# A minibinder for ribosomal protein uL29

The target was the bacterial large ribosomal subunit protein uL29.

Target sequence: MKTFQLRELSEKDLQITLKNNVDALENYRFQHATGQLENYKAVANAKKTIAKVKTLLREKELNINNKKKK

Starting binder sequence: SRKEEIEEIYEDFRDEIIDARADFIVDIDEADFEYEQNGHKNPSFYKRQLKYHAEKFWEDILKLIREFHEKVKEVVEKEEEEES

Predicted structure:
């Protein structure tokens, strides 16, 4: 999911997205260690989403990039 | 307005940088994980992977900077033509 798409989410939805991806990443890592995971792209995608969402949440905390609606 | 156009170009540029940074972080994390799982047996290969990813990231950033600069330049030149 690209950063511009994630920006459309509210802060609440960003925090939900973060939690869901962190939980999913832990589950994927467990599946990988036990030989059950076949789709390693899911791990990479979860990591990318976590990094982007953390950046966007930090921006909101600092009041950076408050884009005007127009 | 020119200011609003430049701000939008900058915001798009920043989102593209965030996307490129996320890709780089994951690439490095995967290289680190492989090196740890390999018991640190092949440090030359690991260092080569880090260098490759850093160079690719830098190239991606330079491309984005050039694209940003060109878009801003186009907005400025458009305004100058309209004033003349």

All structures and changes in binding were computed, and none was confirmed by measurement.

## The outer reaches of the binder's first helix

With isoleucine in place of Glu11, the binder was predicted to hold the target more tightly than the starting design did. The glutamate had made no lasting contact, whereas the isoleucine lay against target Arg7 and Asn65, and binder Asp15 now reached target Phe4. A branched hydrocarbon can cover the nonpolar stem of an arginine, which may explain the gain. This mutant became the incumbent, the design on which further substitutions were made.

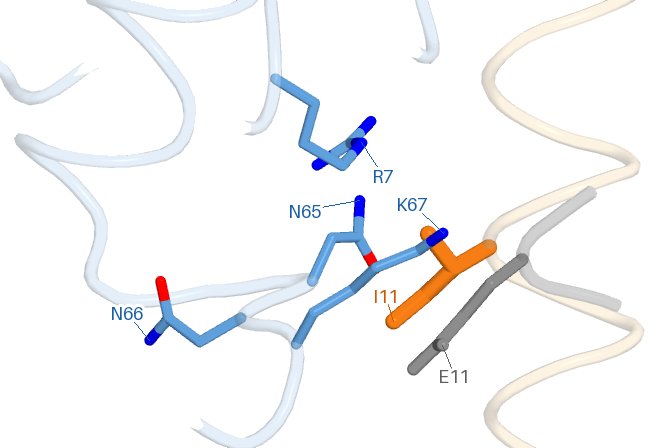
Isoleucine (orange) in place of Glu11 (gray), with target Arg7, Asn65, Asn66 and Lys67 in blue. Dashes in these pictures mark polar contacts in a single prediction; the text counts only contacts that most of the models share.

Given aspartate in place of Glu4 and glutamate in place of Phe33, the binder was expected to bind about as strongly as before. Position 4 lost its salt bridge to target Lys68, while position 33 traded contact with target His32 for a bridge to target Lys47. These effects may have cancelled, or each may have been small. The incumbent stayed.

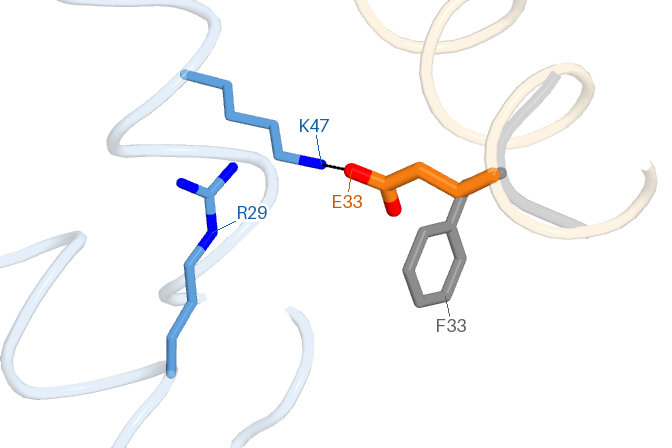
Glutamate in place of Phe33, with the old binder overlaid on the new pose, near target Arg29 and Lys47.

For tyrosine in place of Glu4 together with leucine in place of Asp29, the prediction, in a word, was worse. The tyrosine only grazed target Lys68, where glutamate had formed a salt bridge, and the leucine lost the aspartate's faint contact with target Lys47. Removing acids near lysines plausibly weakened the attraction, though neither substitution was tested alone. Both were dropped.

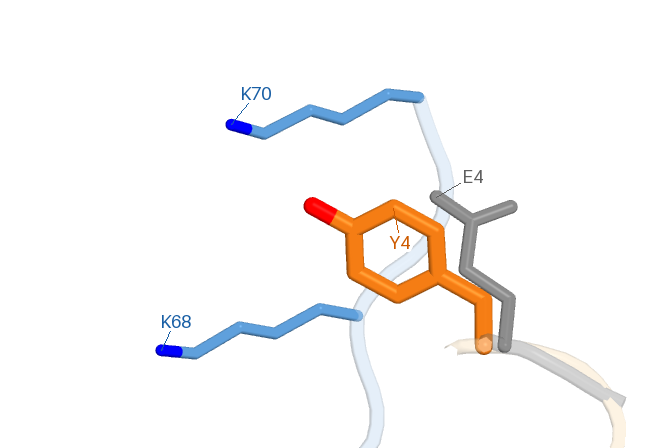
Tyrosine in place of Glu4, with target Lys68 and Lys70.

## Target Lys48 and the C-terminal tail

When glutamate was introduced in place of Asp23, the computed verdict was essentially no change. The longer acid kept the salt bridge to target Lys48 and also rested against that residue. Aspartate apparently had enough reach already, and it was retained.

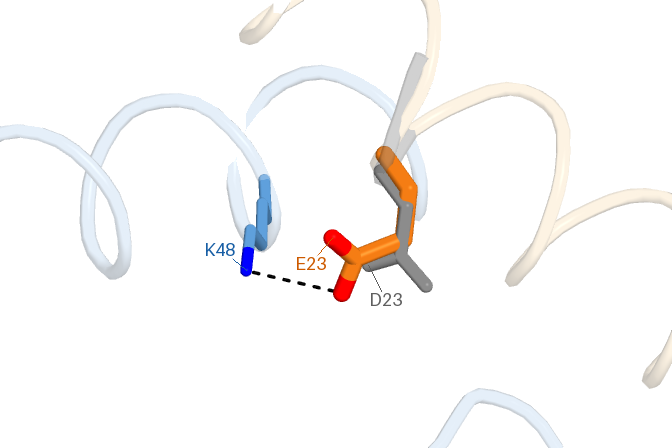
Glutamate in place of Asp23, with target Lys48.

Asparagine in place of Glu8 went down as probably neutral for predicted binding. Glu8 had lacked a steady partner, but the asparagine touched target Lys68 and hydrogen-bonded to the backbone of target Lys69. Binder Ile11 and Asp12 also gained contacts with this tail. Such contacts may be worth little if the tail is mobile, and the mutant was not kept.

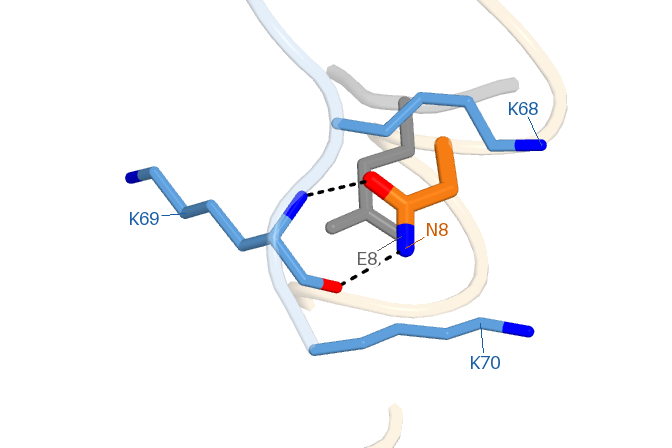
Asparagine in place of Glu8, with target Lys68, Lys69 and Lys70.

## The middle of the first helix

With histidine installed in place of Ile18, the mutant was modelled as a far inferior binder. Isoleucine had nestled among target Thr3, Lys52 and Thr55. Histidine kept only Thr55, and the bridge from binder Arg14 to target Glu59 disappeared too. A flat, polar ring probably fitted poorly among the threonine methyl groups and the lysine's carbon chain. Ile18 stayed.

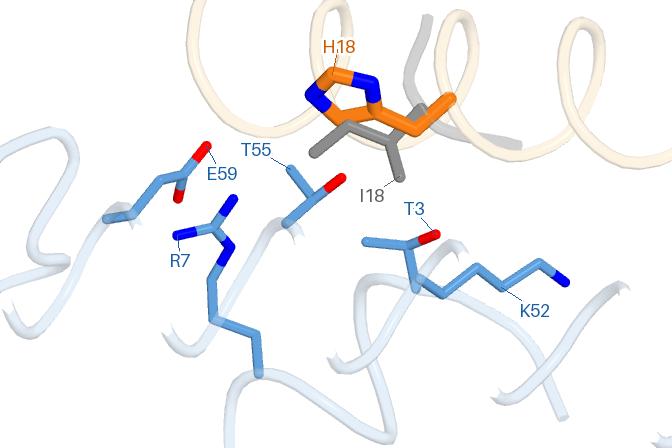
Histidine in place of Ile18, with target Thr3, Arg7, Lys52, Thr55 and Glu59.

After isoleucine went in place of Glu7 and glycine in place of Asp19, the predicted grip was far looser than the incumbent's. Position 7 lost only a glancing contact with target Asn66. Asp19 had hydrogen-bonded to the backbone and side chain of target Thr3 and paired with target Lys52; glycine scarcely reached either, although binder Asp15 gained a backbone hydrogen bond with that threonine. Losing the network, and putting flexible glycine in a helix, could have been costly, but the two substitutions were not separated. Neither was kept.

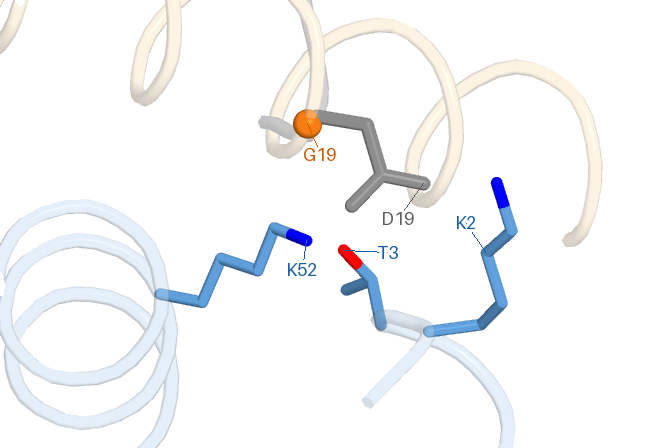
Glycine in place of Asp19, with target Lys2, Thr3 and Lys52.

With alanine in place of Arg21 and isoleucine in place of Val26, the binder was computed to bind much more weakly. Alanine gave up a marginal contact with target Thr55, while isoleucine met the same target residues as valine: Ala44, Lys47 and Lys48. The contacts did not explain so large a drop, and the pair was discarded.

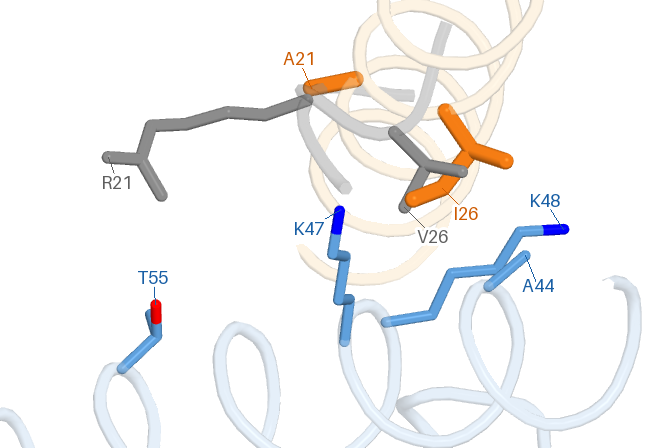
Isoleucine in place of Val26 and alanine in place of Arg21, with target Ala44, Lys47, Lys48 and Thr55.

## The second helix, behind the interface

One word summed up the prediction for isoleucine in place of Val76: neutral. Neither side chain had a steady contact with the target, and the binder's second helix seemed to accommodate the extra carbon. The incumbent was unchanged.

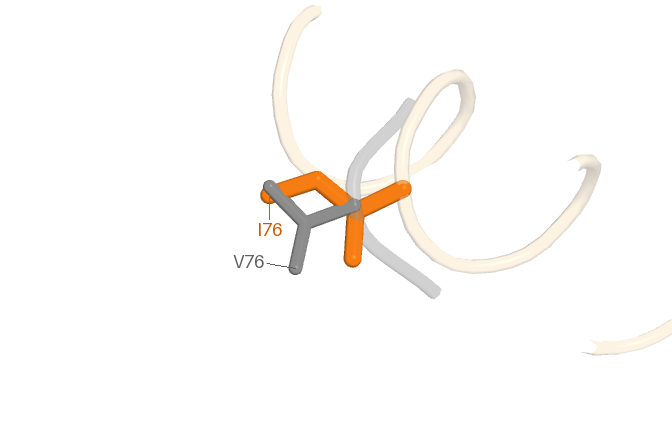
Isoleucine in place of Val76, with no target residue close enough to draw.

## Along the target helix from Lys48 to Thr55

With glutamine introduced in place of Asp23, the verdict on modelled binding was no real change. A hydrogen bond to target Lys48 replaced the salt bridge, suggesting that a polar partner sufficed here even without a charge. Asp23 remained.

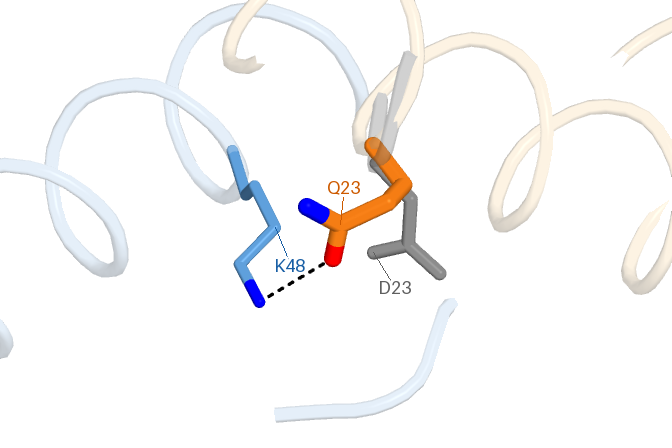
Glutamine in place of Asp23, with target Lys48.

Glutamine in place of Ile18 was marked as a far worse binder in the prediction. It hydrogen-bonded to target Thr55 and the backbone of target Ala51, but the isoleucine's snug fit against target Thr3, Lys52 and Thr55 was gone, and binder Ala22 lost touch with that lysine. As with histidine, a polar group seemed a poor exchange for aliphatic packing. The mutant was set aside.

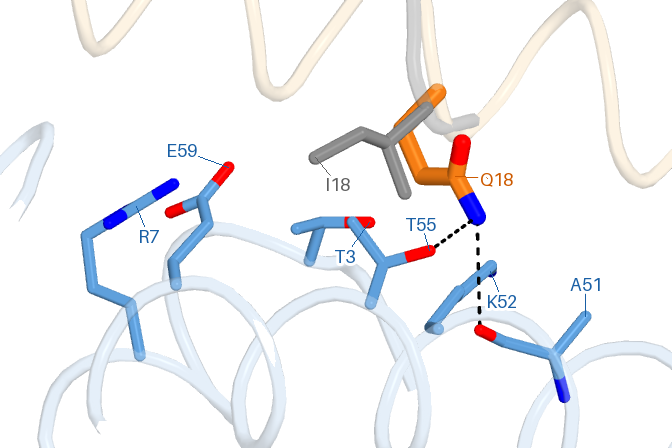
Glutamine in place of Ile18, with target residues including Thr3, Ala51, Lys52 and Thr55.

## Where the target's N-terminal helix meets its tail

Once aspartate stood in place of Arg14 and asparagine in place of Glu83, the mutant emerged as a superior binder in the calculation. Arg14 had paired with target Glu59. Asp14 instead formed a salt bridge to target Arg7 and a hydrogen bond to target Asn65, despite lying near the like charge of Glu59, and binder Tyr10 settled against Asn65 too. Position 83, on the second helix, had no steady contact before or after. The new polar contacts offered a plausible explanation, but the gain belonged to the pair, and both entered the new incumbent.

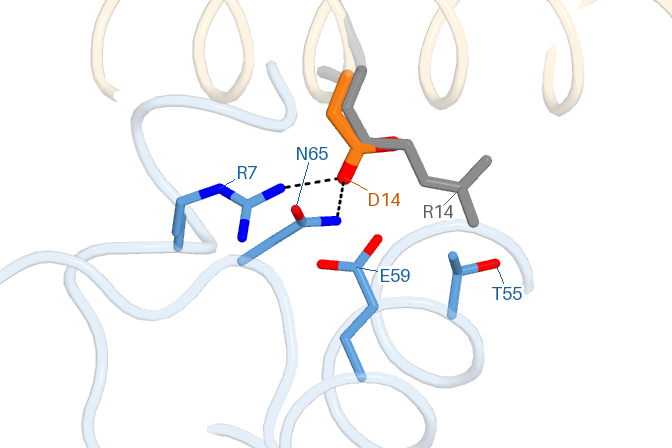
Aspartate in place of Arg14, with target Arg7, Thr55, Glu59 and Asn65.

After asparagine was put in place of Asp19, the binder was expected to hold on more loosely than this incumbent. The amide touched and hydrogen-bonded to target Lys52, but the salt bridge and the hydrogen bonds to target Thr3 were lost. A new contact between binder Ile18 and target Leu56 did not compensate. Since the two side chains are nearly the same size, the carboxylate itself probably mattered. Asp19 was retained.

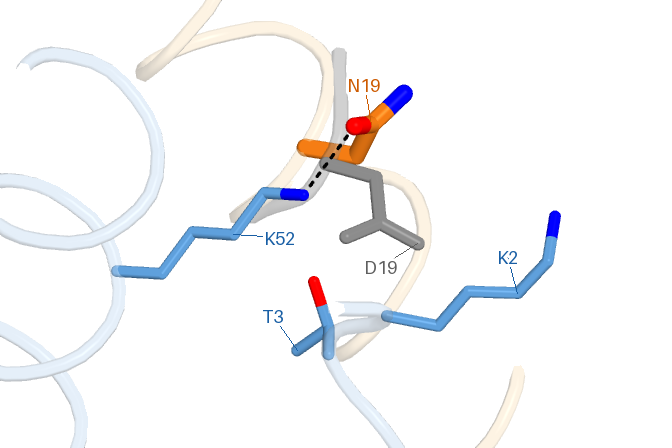
Asparagine in place of Asp19, with target Lys2, Thr3 and Lys52.

Carrying tyrosine in place of Glu7, the binder was predicted to bind about as strongly as before. It exchanged a salt bridge to target Lys68 for packing against target Asn65 and Asn66 and a hydrogen bond to the latter's backbone. Binder Tyr10 also gained a hydrogen bond to target Asn65. The trade looked even, and the incumbent stood.

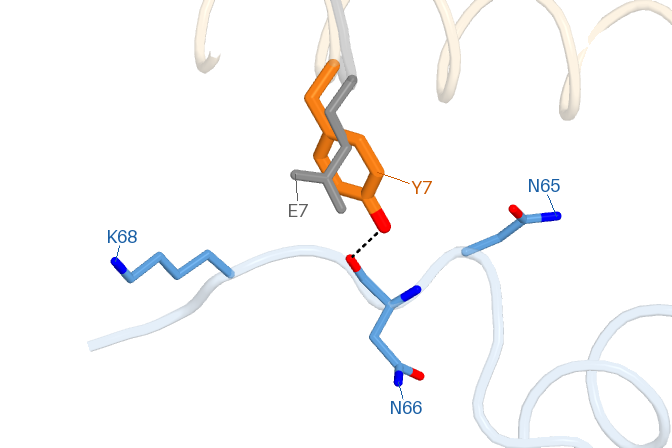
Tyrosine in place of Glu7, with target Asn65, Asn66 and Lys68.

Glutamate in place of Ile11 restored the starting residue, and the prediction, put briefly, was far worse. Isoleucine had lain against target Arg7, Asn65 and Lys67. Glutamate touched target Arg7 and Lys68 and even formed a salt bridge with the arginine, but both it and binder Tyr10 lost target Asn65. This agreed with the first mutant: nonpolar packing here seemed worth more than another charge. Ile11 stayed.

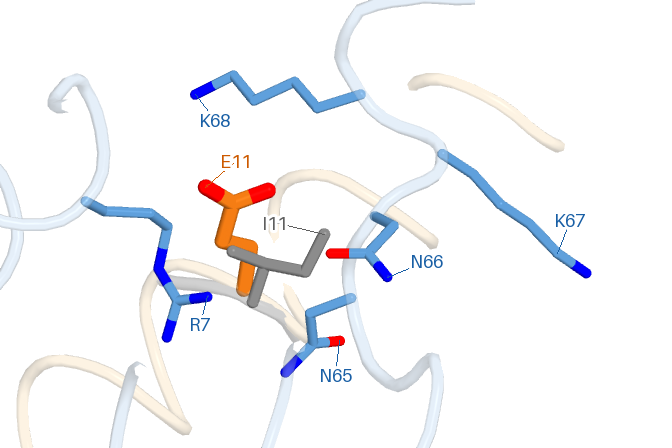
Glutamate in place of Ile11, with target Arg7 and Asn65 through Lys68.

When serine was introduced in place of Glu8 and asparagine in place of Asp15, the computed verdict was no appreciable change. Position 8 still had no steady partner. Asn15 preserved the packing against target Thr3, Phe4 and Arg7, with a hydrogen bond to the arginine replacing the salt bridge. Fit may therefore have mattered more than charge at position 15. Neither substitution was carried forward.

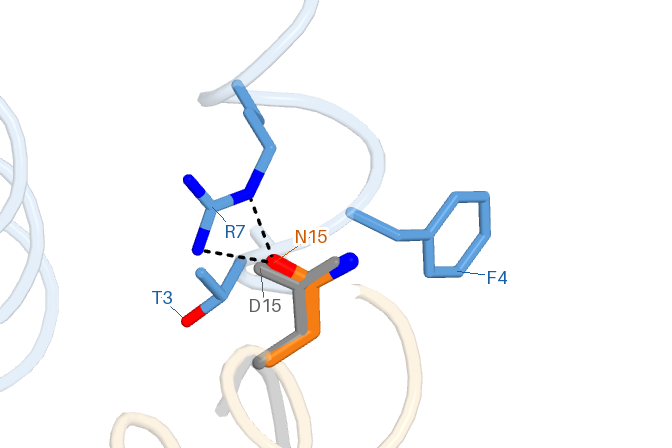
Asparagine in place of Asp15, with target Thr3, Phe4 and Arg7.

## The flanks of the binding face

Lysine in place of Glu5, along with glutamate in place of Asp27, was noted as a probably neutral change in modelled binding. Neither first-helix position engaged the target steadily before or after, which may be why even a charge reversal was tolerated. The incumbent was kept.

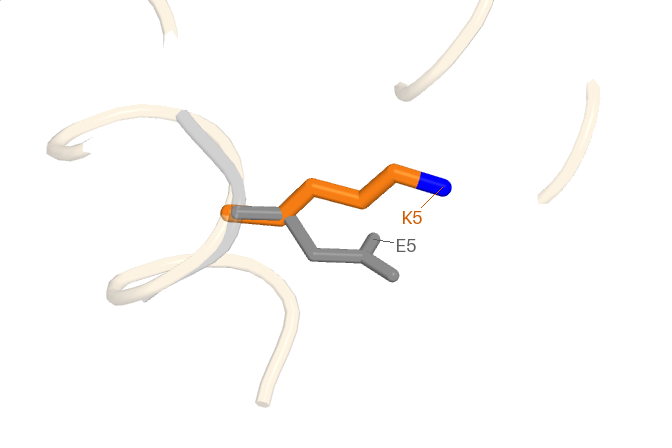
Lysine in place of Glu5, with no target residue near enough to show.

With phenylalanine installed in place of Tyr10 and glutamine in place of Val26, the mutant was predicted to be an inferior binder. Phenylalanine kept the ring's contact with target Asn65. Glutamine still met target Ala44 and Lys48 and hydrogen-bonded to that lysine, but no longer lay against target Lys47. Elsewhere, binder Asp29 gained a bridge to target Lys47 and binder Glu30 and Phe33 reached target Tyr40, while binder Arg21 lost its hydrogen bond to target Thr55. The helix may have shifted unfavorably, though neither substitution could be singled out. Both were rejected.

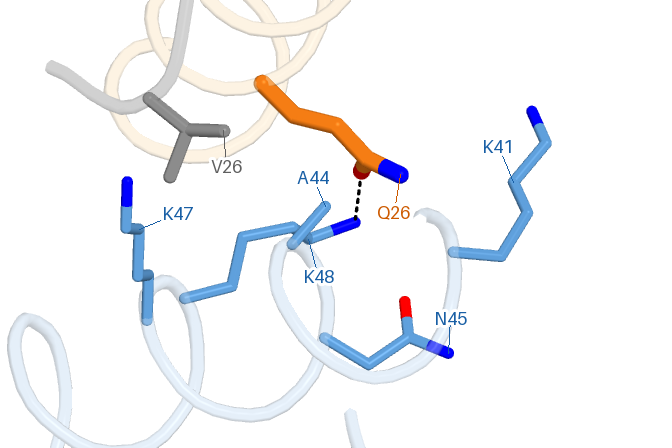
Glutamine in place of Val26, with target Lys41, Ala44, Asn45, Lys47 and Lys48.

## The interface as a whole

The best design carried isoleucine in place of Glu11, aspartate in place of Arg14 and asparagine in place of Glu83. It was predicted to bind better than the start, with a confidently modelled interface.

Final binder sequence: SRKEEIEEIYIDFDDEIIDARADFIVDIDEADFEYEQNGHKNPSFYKRQLKYHAEKFWEDILKLIREFHEKVKEVVEKEEEENS

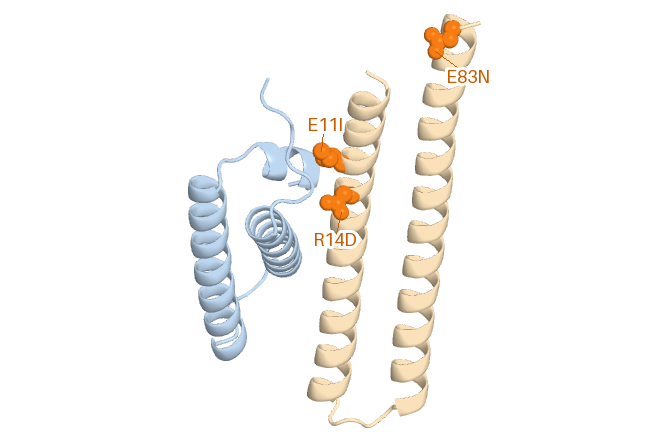
The final complex, with the target pale blue, the binder pale orange and the side chains that differ from the start as orange spheres.

The predictions favored a helical face that combined aliphatic packing with well-placed acids against this basic target. The clearest preferences were for isoleucine at binder position 11, against target Arg7 and Asn65; isoleucine at 18, among target Thr3, Lys52 and Thr55; and aspartate at 19, linking target Thr3 and Lys52. Aspartate at 14, facing target Arg7, was favored as part of a pair. Valine looked the safest choice at 26, although both its replacements came with a second substitution.

Binder positions 15 and 23 accepted an acid or an amide, and the extra tail contacts made from positions 7 and 8 brought no predicted gain. The predictions argued against polar side chains at 18, glutamate at 11 and loss of the carboxylate at 19, even when the replacement offered a new hydrogen bond or salt bridge.